This site asks a binder to cover exposed hydrophobic side chains while satisfying the carboxylates and backbone groups beside them, since burying a polar group without a partner is costly. The target is a Roadblock/LAMTOR2 domain-containing protein from a Planctomycetota bacterium, and the binder is a 94-residue minibinder. All structures and binding effects here are computed, not measured.

Target: MDEILVQLNRVRGVGGSLLCSADGLPIATALREGADESRLAAAVASLVESASRMASMLQLGSVASTAATSDTGSILLLAAGNAYLVIVADPAANLALLQLEAKPFVERIAQRLSL

Starting binder: SSLEEKVNNLLEMNELAVRLLVERFKEGKVPNYKAVAERVKVFIENNTKKLEKLKAEAEKKGEGGKFQERFDKIEEYLKQLETLKKLLEEKAAQ

Predicted starting complex, target first:
Amino acid sequence: MDEILVQLNRVRGVGGSLLCSADGLPIATALREGADESRLAAAVASLVESASRMASMLQLGSVASTAATSDTGSILLLAAGNAYLVIVADPAANLALLQLEAKPFVERIAQRLSL
Amino acid sequence: SSLEEKVNNLLEMNELAVRLLVERFKEGKVPNYKAVAERVKVFIENNTKKLEKLKAEAEKKGEGGKFQERFDKIEEYLKQLETLKKLLEEKAAQ
Repeated sequence: MDEILVQLNRVRGVGGSLLCSADGLPIATALREGADESRLAAAVASLVESASRMASMLQLGSVASTAATSDTGSILLLAAGNAYLVIVADPAANLALLQLEAKPFVERIAQRLSL
Repeated sequence: SSLEEKVNNLLEMNELAVRLLVERFKEGKVPNYKAVAERVKVFIENNTKKLEKLKAEAEKKGEGGKFQERFDKIEEYLKQLETLKKLLEEKAAQ
């Protein structure tokens, strides 16, 4: 599983990646040295919960993706089976292009997680 | 049904959590034992609550027996996760 994340990190604009559950349990990691995987996973769990609550209130169905953008970088979340692929994106990254380029990785992860 | 899908999803996620966490632990890929143990604790708490809700929904629909084997399996996985949490806590204390 980590090998898929290592390859994803080669995509331009990706500064690191993490696979975790909706509850913030880290499953696989390819974060930069010094990154705090558990803190990132916990923050992601909070974001997933808020996005899912919003989608439920608005009758939008399952959350496929969400993002948080700032001047210093971005987090992109993509549903991959029952888990979430977390992409730490550089400040200049084009998130729409990144989401497109991440799609085959999401599919490979979902296949590996399938029972 | 929507209930059966929820039960299957909960079963799958707990099996996955056990399998991949055991793999990470055995391979020495847990970067902070205390922090990961705390994430496992939260996972157990949330998934125990989800299980109890699904059991209640199944009983209300008269389907408690239909899912009993899957509920038992989820409980077995949650017990394994509790054991893994304790092992992580022991490693953190070393």

The binder's first helix lies against the target's Ile27, Asn82 and Leu113. Its second helix faces the target loop running from Asp23 to Pro26. This design is the first baseline.

## Round 1: positions 12, 39 and 46

With aspartate in place of Glu12, histidine in place of Arg39 and serine in place of Asn46, the predicted call is much weaker binding. No reliable complex emerges. The original residues hydrogen-bond to the target's Asn82, loop backbone and Asp23, respectively. Shorter replacements may fall short, though the blame can't be divided.

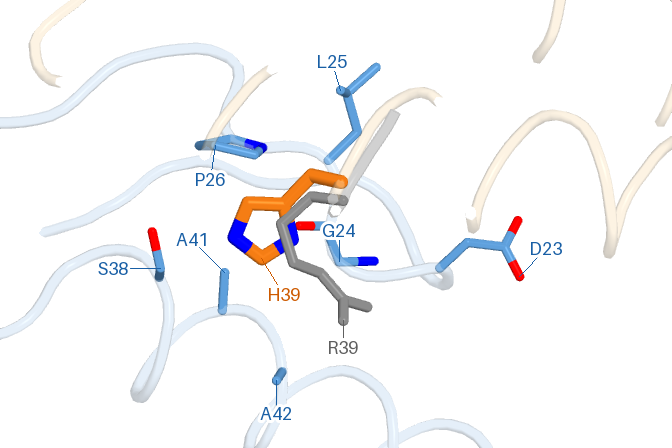
Histidine (orange) in place of Arg39 (gray), with target residues including Asp23, Gly24 and Ala42 in blue. Throughout, dashed lines are the polar contacts of just the one model drawn; the description keeps to bonds found in a majority of the models.

## Round 2: positions 36, 39 and 50

Threonine in place of Val36, asparagine in place of Arg39 and arginine in place of Lys50 bring a large predicted loss. Thr36 and Asn39 hydrogen-bond to target Ser38, and Arg50 keeps the salt bridge to target Asp23. But position 39 loses the target's Asp23 backbone and Ala42, and first-helix hydrogen bonds disappear, apparently outweighing the additions.

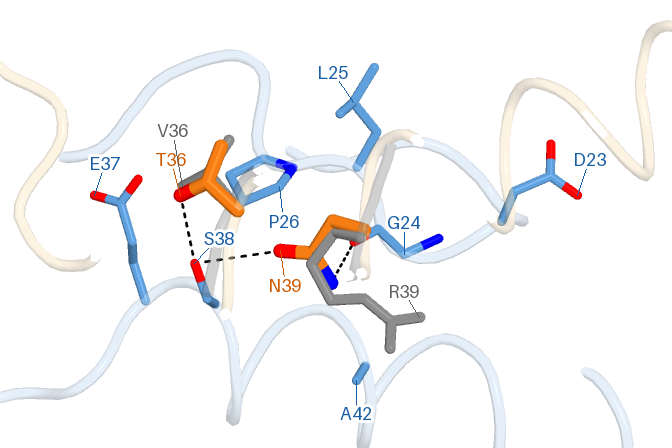
Asparagine in place of Arg39 and threonine in place of Val36, with target Gly24 and Ser38.

## Round 3: positions 20, 21 and 43

Phenylalanine in place of Leu20, glutamine in place of Leu21 and histidine in place of Phe43 presumably make the binder superior to the baseline. Leu20 rested against target Ile27, whereas the broad ring covers Pro26 through Thr29. Gln21 turns an idle position into one that touches target Leu25 and hydrogen-bonds to the Pro26 backbone.

His43 keeps only target Leu25, and some polar contacts elsewhere go, so the gain plausibly comes from the first helix's wider coverage. All three mutations carry forward.

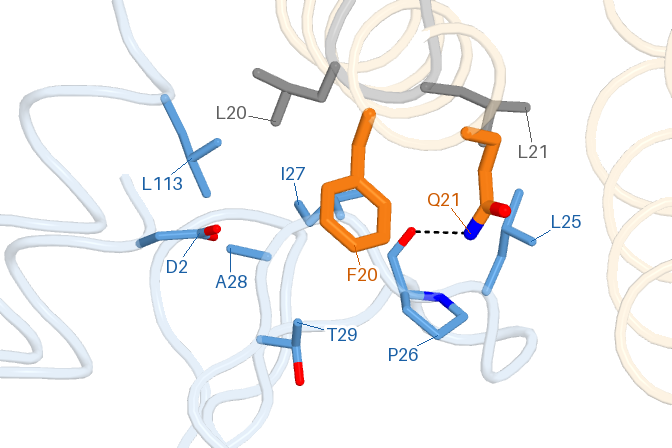
Phenylalanine in place of Leu20 and glutamine in place of Leu21, with target Leu25 through Thr29.

## Round 4: position 16

The computed effect of lysine in place of Leu16 is neutral. Leucine nestles against target Ile27 and Leu113, which lysine only grazes. Added second-helix contacts with the target loop may compensate. Leucine stays.

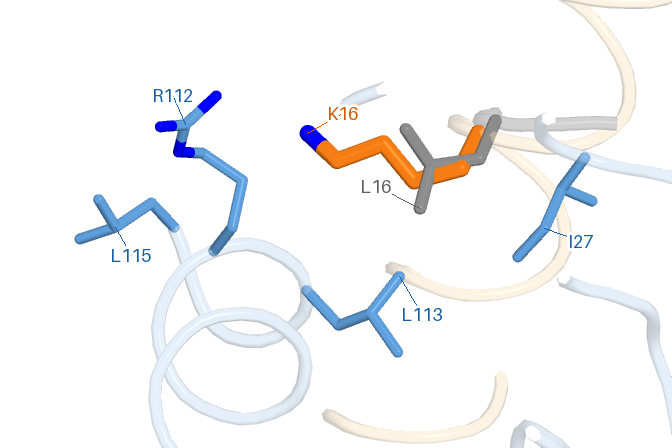
Lysine in place of Leu16, with target Ile27, Arg112 and Leu113.

## Round 5: positions 16, 17 and 24

Next come tyrosine in place of Leu16, tryptophan in place of Ala17 and tyrosine in place of Arg24, predicted to reduce binding sharply. The binder finds no dependable placement. Tryptophan may not fit where alanine skims target Leu25 and Ile27, and tyrosine cannot reproduce Arg24's salt bridge to target Glu37.

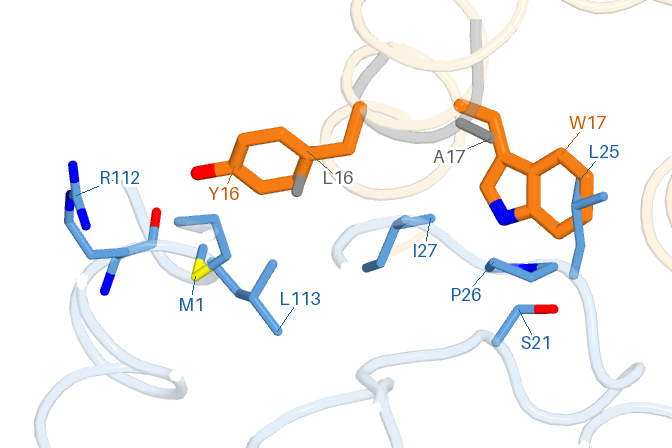
Tyrosine in place of Leu16 and tryptophan in place of Ala17, overlaid on the earlier pose near target Ile27 and Leu113.

## Round 6: position 39

For tyrosine in place of Arg39 alone, the modelled consequence is a large loss. The ring contacts target Leu25, Pro26, Ser38 and Ala41, but gives up Ala42 and the hydrogen bond to the Asp23 backbone. This spot seems to need arginine's long reach and hydrogen-bond donors more than added surface.

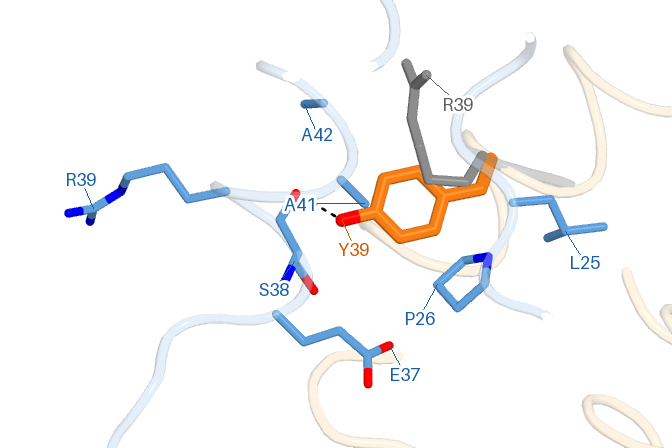
Tyrosine in place of Arg39, with target Leu25, Pro26, Ser38 and Ala41.

## Round 7: positions 12, 20 and 21

Tryptophan in place of Glu12, arginine in place of Phe20 and tyrosine in place of Gln21 presumably leave the binder far inferior. With no trustworthy pose, I can only infer that a charge suits the surface around target Ile27 poorly, or that tyrosine cannot make glutamine's backbone hydrogen bond.

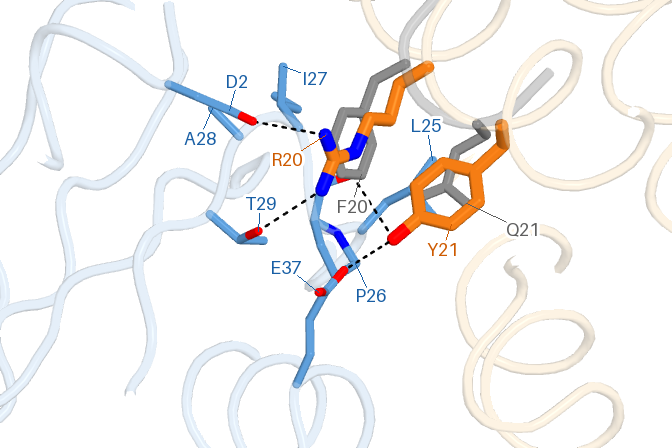
Arginine in place of Phe20 and tyrosine in place of Gln21, with target Leu25 through Thr29.

## Round 8: positions 13, 20 and 35

The predicted effect of serine in place of Met13, methionine in place of Phe20 and leucine in place of Ala35 is strongly negative. The complex is again uncertain. Met13 spans target Ser21, Ile27, Asn82 and Ala83, a space serine could hardly fill, and losing the ring at 20 may compound that.

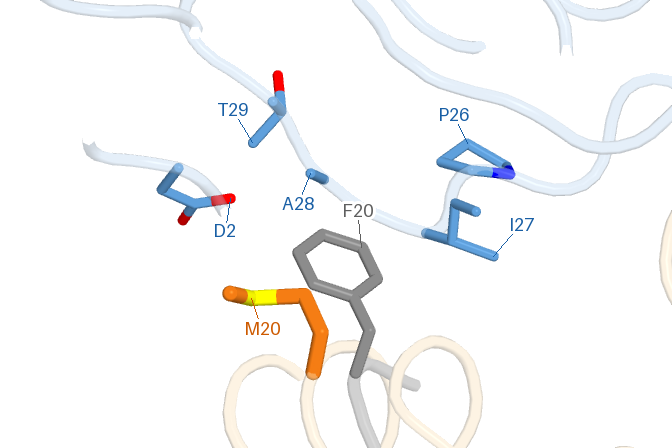
Methionine in place of Phe20, overlaid on the earlier pose beside target Pro26 through Thr29.

## Round 9: position 43

Take tyrosine in place of His43, and the predicted call is enhanced binding. Histidine touches only target Leu25, while tyrosine also reaches Ser21 and Asp23, as the original phenylalanine did. A six-membered ring probably covers this patch better. Tyr43 joins the baseline.

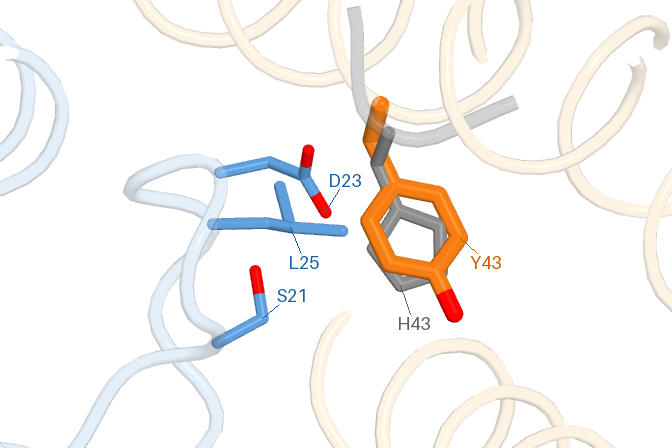
Tyrosine in place of His43, with target Ser21, Asp23 and Leu25.

## Round 10: positions 35, 36 and 46

Glutamine in place of both Ala35 and Val36, with lysine in place of Asn46, gives a large computed loss. No convincing complex forms. Lysine might seem a natural partner for target Asp23, but asparagine already hydrogen-bonds there, and the glutamines may crowd target Ser38.

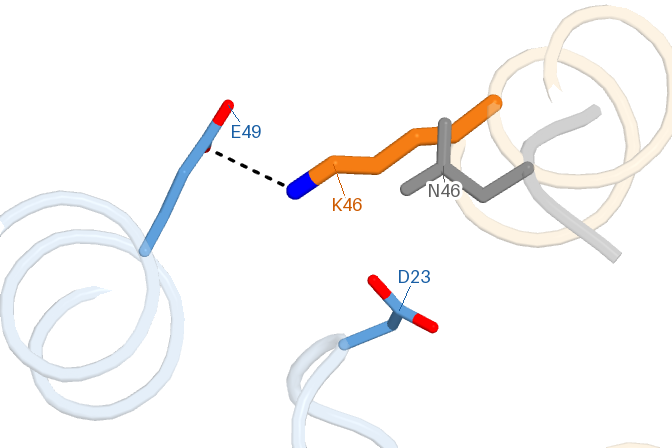
Lysine in place of Asn46, with target Asp23 and Glu49.

## Round 11: position 46

Threonine in place of Asn46 presumably puts the binder on par with the baseline. It preserves both the close contact and the hydrogen bond with target Asp23, so either small polar residue seems adequate. Asparagine stays.

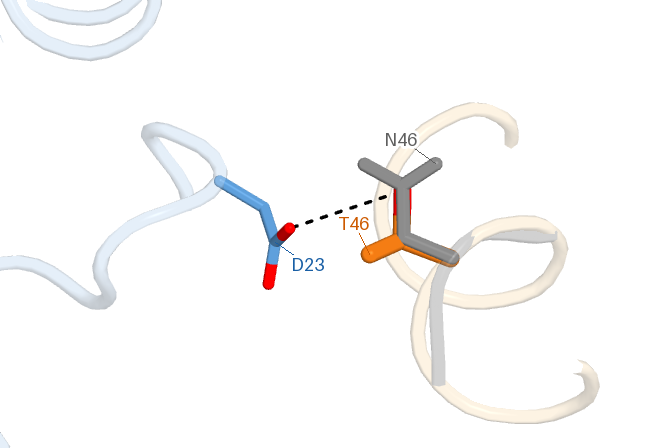
Threonine in place of Asn46, with target Asp23.

## Round 12: positions 12, 35 and 47

The modelled effect of aspartate in place of Glu12, proline in place of Ala35 and lysine in place of Asn47 is positive. Lys47 turns a hydrogen bond with target Asp23 into a salt bridge, and proline sits against target Ser38, which alanine only brushed. Asp12 loses target Leu115 and merely skims Leu113. Charge pairing is an attractive explanation, but it isn't isolated. All three carry forward.

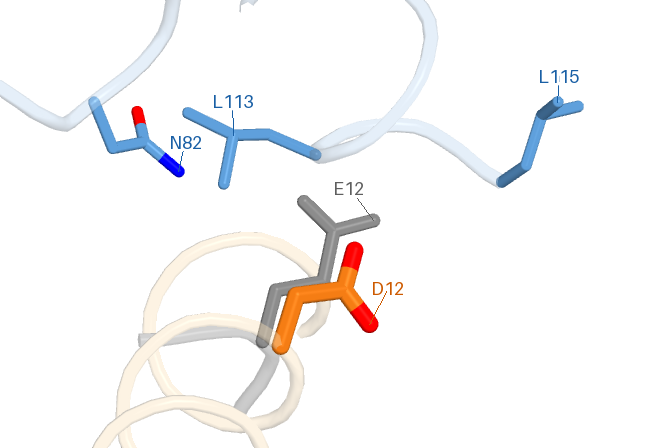
Aspartate in place of Glu12, with target Asn82, Leu113 and Leu115.

## Round 13: position 46

On this new baseline, threonine in place of Asn46 is predicted to do essentially nothing. It still touches target Asp23 but drops the hydrogen bond, and Pro35 loses its contact with target Ser38. Neither seems essential, and the baseline stands.

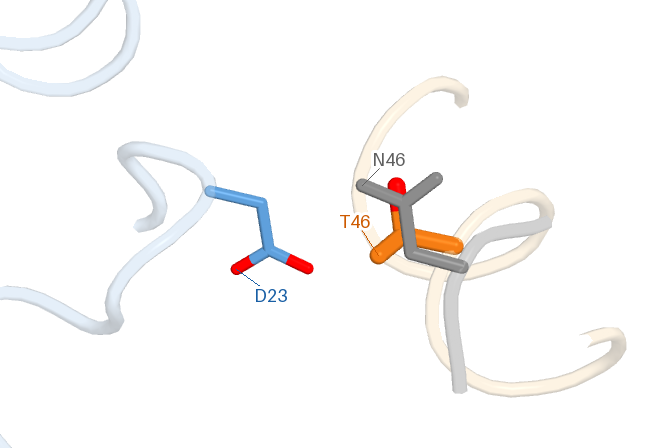
Threonine in place of Asn46, beside target Asp23.

## Round 14: positions 31, 35 and 43

Tyrosine in place of Pro31, leucine in place of Pro35 and methionine in place of Tyr43 mean a large predicted loss. The binding geometry is unresolved. The prolines rest against target Glu37 and Ser38, so replacing them could disturb both fit and backbone shape, while methionine lacks a flat face for target Leu25.

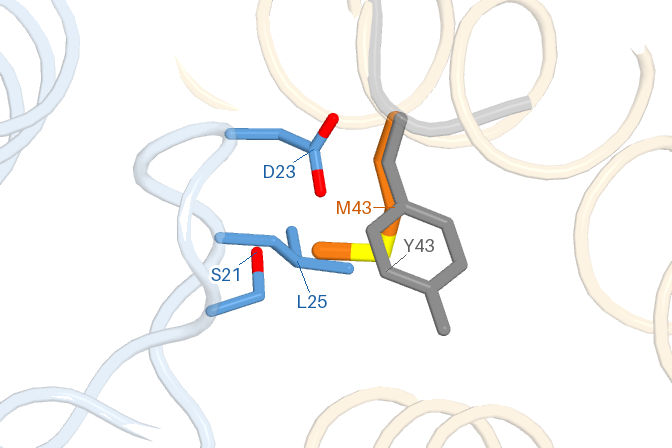
Methionine in place of Tyr43, overlaid on the earlier pose with target Ser21, Asp23 and Leu25.

## Round 15: positions 20, 21 and 39

Tyrosine in place of Phe20, isoleucine in place of Gln21 and methionine in place of Arg39 presumably make a far poorer binder. No credible pose results. Isoleucine and methionine cannot donate the side-chain hydrogen bonds that reached the target's Pro26 and Asp23 backbone, which may be explanation enough.

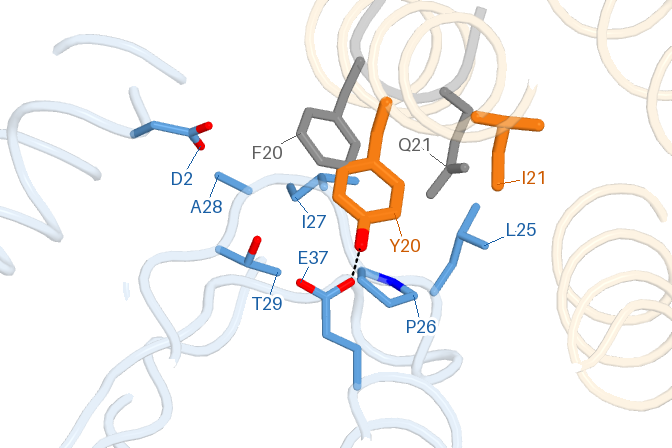
Tyrosine in place of Phe20 and isoleucine in place of Gln21, with target Leu25 through Thr29.

## Round 16: positions 12, 35 and 46

The expected effect of glutamate in place of Asp12, alanine in place of Pro35 and threonine in place of Asn46 is neutral. Glu12 and Ala35 make only glancing contacts, and Thr46 hydrogen-bonds to target Asp23. The baseline stays, but undoing two of round 12's mutations at no evident cost points to Lys47 as that round's likely contributor.

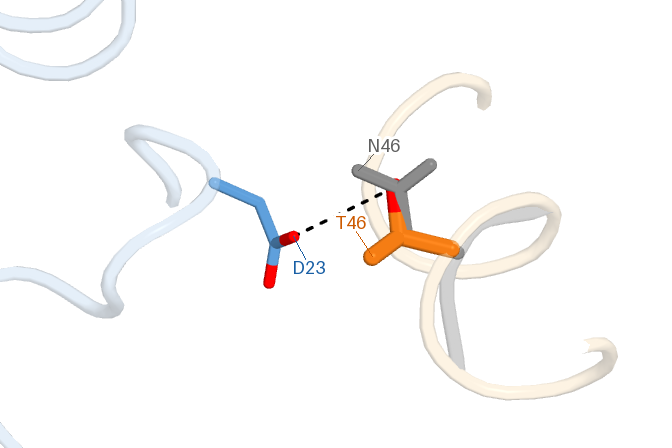
Threonine in place of Asn46, shown with target Asp23.

## Round 17: positions 31, 43 and 47

With alanine in place of Pro31, phenylalanine in place of Tyr43 and asparagine in place of Lys47, predicted binding falls steeply. Phenylalanine keeps tyrosine's contacts, but Ala31 loses target Glu37, and the salt bridge to target Asp23 reverts to a hydrogen bond. Those losses are the likelier causes, though tyrosine's hydroxyl could matter too.

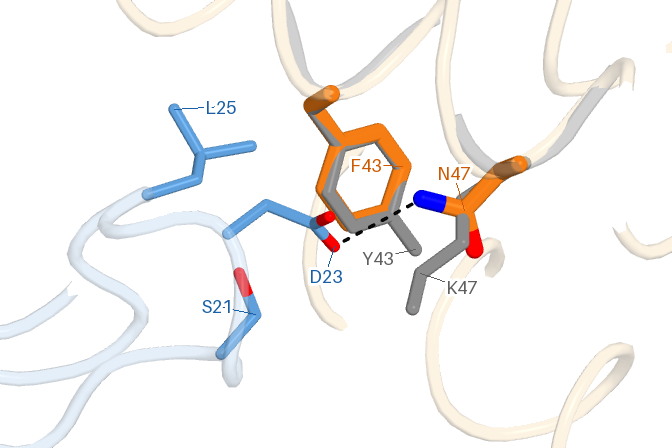
Phenylalanine in place of Tyr43 and asparagine in place of Lys47, with target Ser21, Asp23 and Leu25.

## Round 18: position 43

Histidine in place of Tyr43 produces a large computed loss. The smaller ring retains target Leu25 but lets go of Ser21 and Asp23, and Phe20 slips off target Thr29. This agrees with round 9 and suggests round 3 improved despite its histidine.

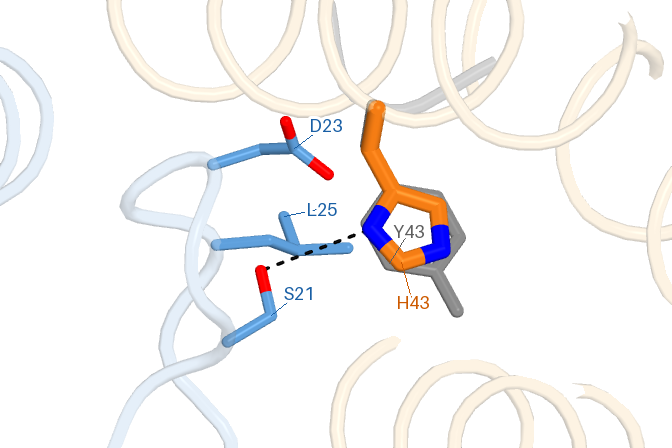
Histidine in place of Tyr43, with target Ser21, Asp23 and Leu25.

## What this target wants

The best design comes from round 12, with a confidently modelled interface and far better predicted binding than the start. It carries Asp12, Phe20, Gln21, Pro35, Tyr43 and Lys47.

Final binder: SSLEEKVNNLLDMNELAVRFQVERFKEGKVPNYKPVAERVKVYIENKTKKLEKLKAEAEKKGEGGKFQERFDKIEEYLKQLETLKKLLEEKAAQ

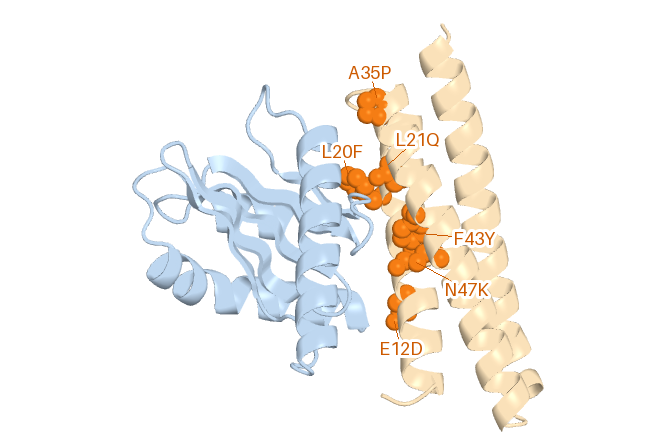
The final complex, with the target pale blue, the binder pale orange and side chains that differ from the start as orange spheres.

Around the target's Asp23 loop, the predictions favor arginine at binder position 39 for the backbone, tyrosine at 43 to cover Ser21 and Leu25, and lysine at 47 for the carboxylate. Asparagine or threonine serves at 46.

On the first helix, they favor methionine at 13 and phenylalanine at 20 around target Ile27, plus glutamine at 21 for the target's Pro26 backbone, although these were only changed in groups. Arg24 and Pro31 meet target Glu37. Position 12 appears to accept either acid, 16 leucine or lysine, and 35 alanine or proline.

The predictions argue against replacing Arg39, putting histidine at 43, or loading several bulky residues into the interface at once.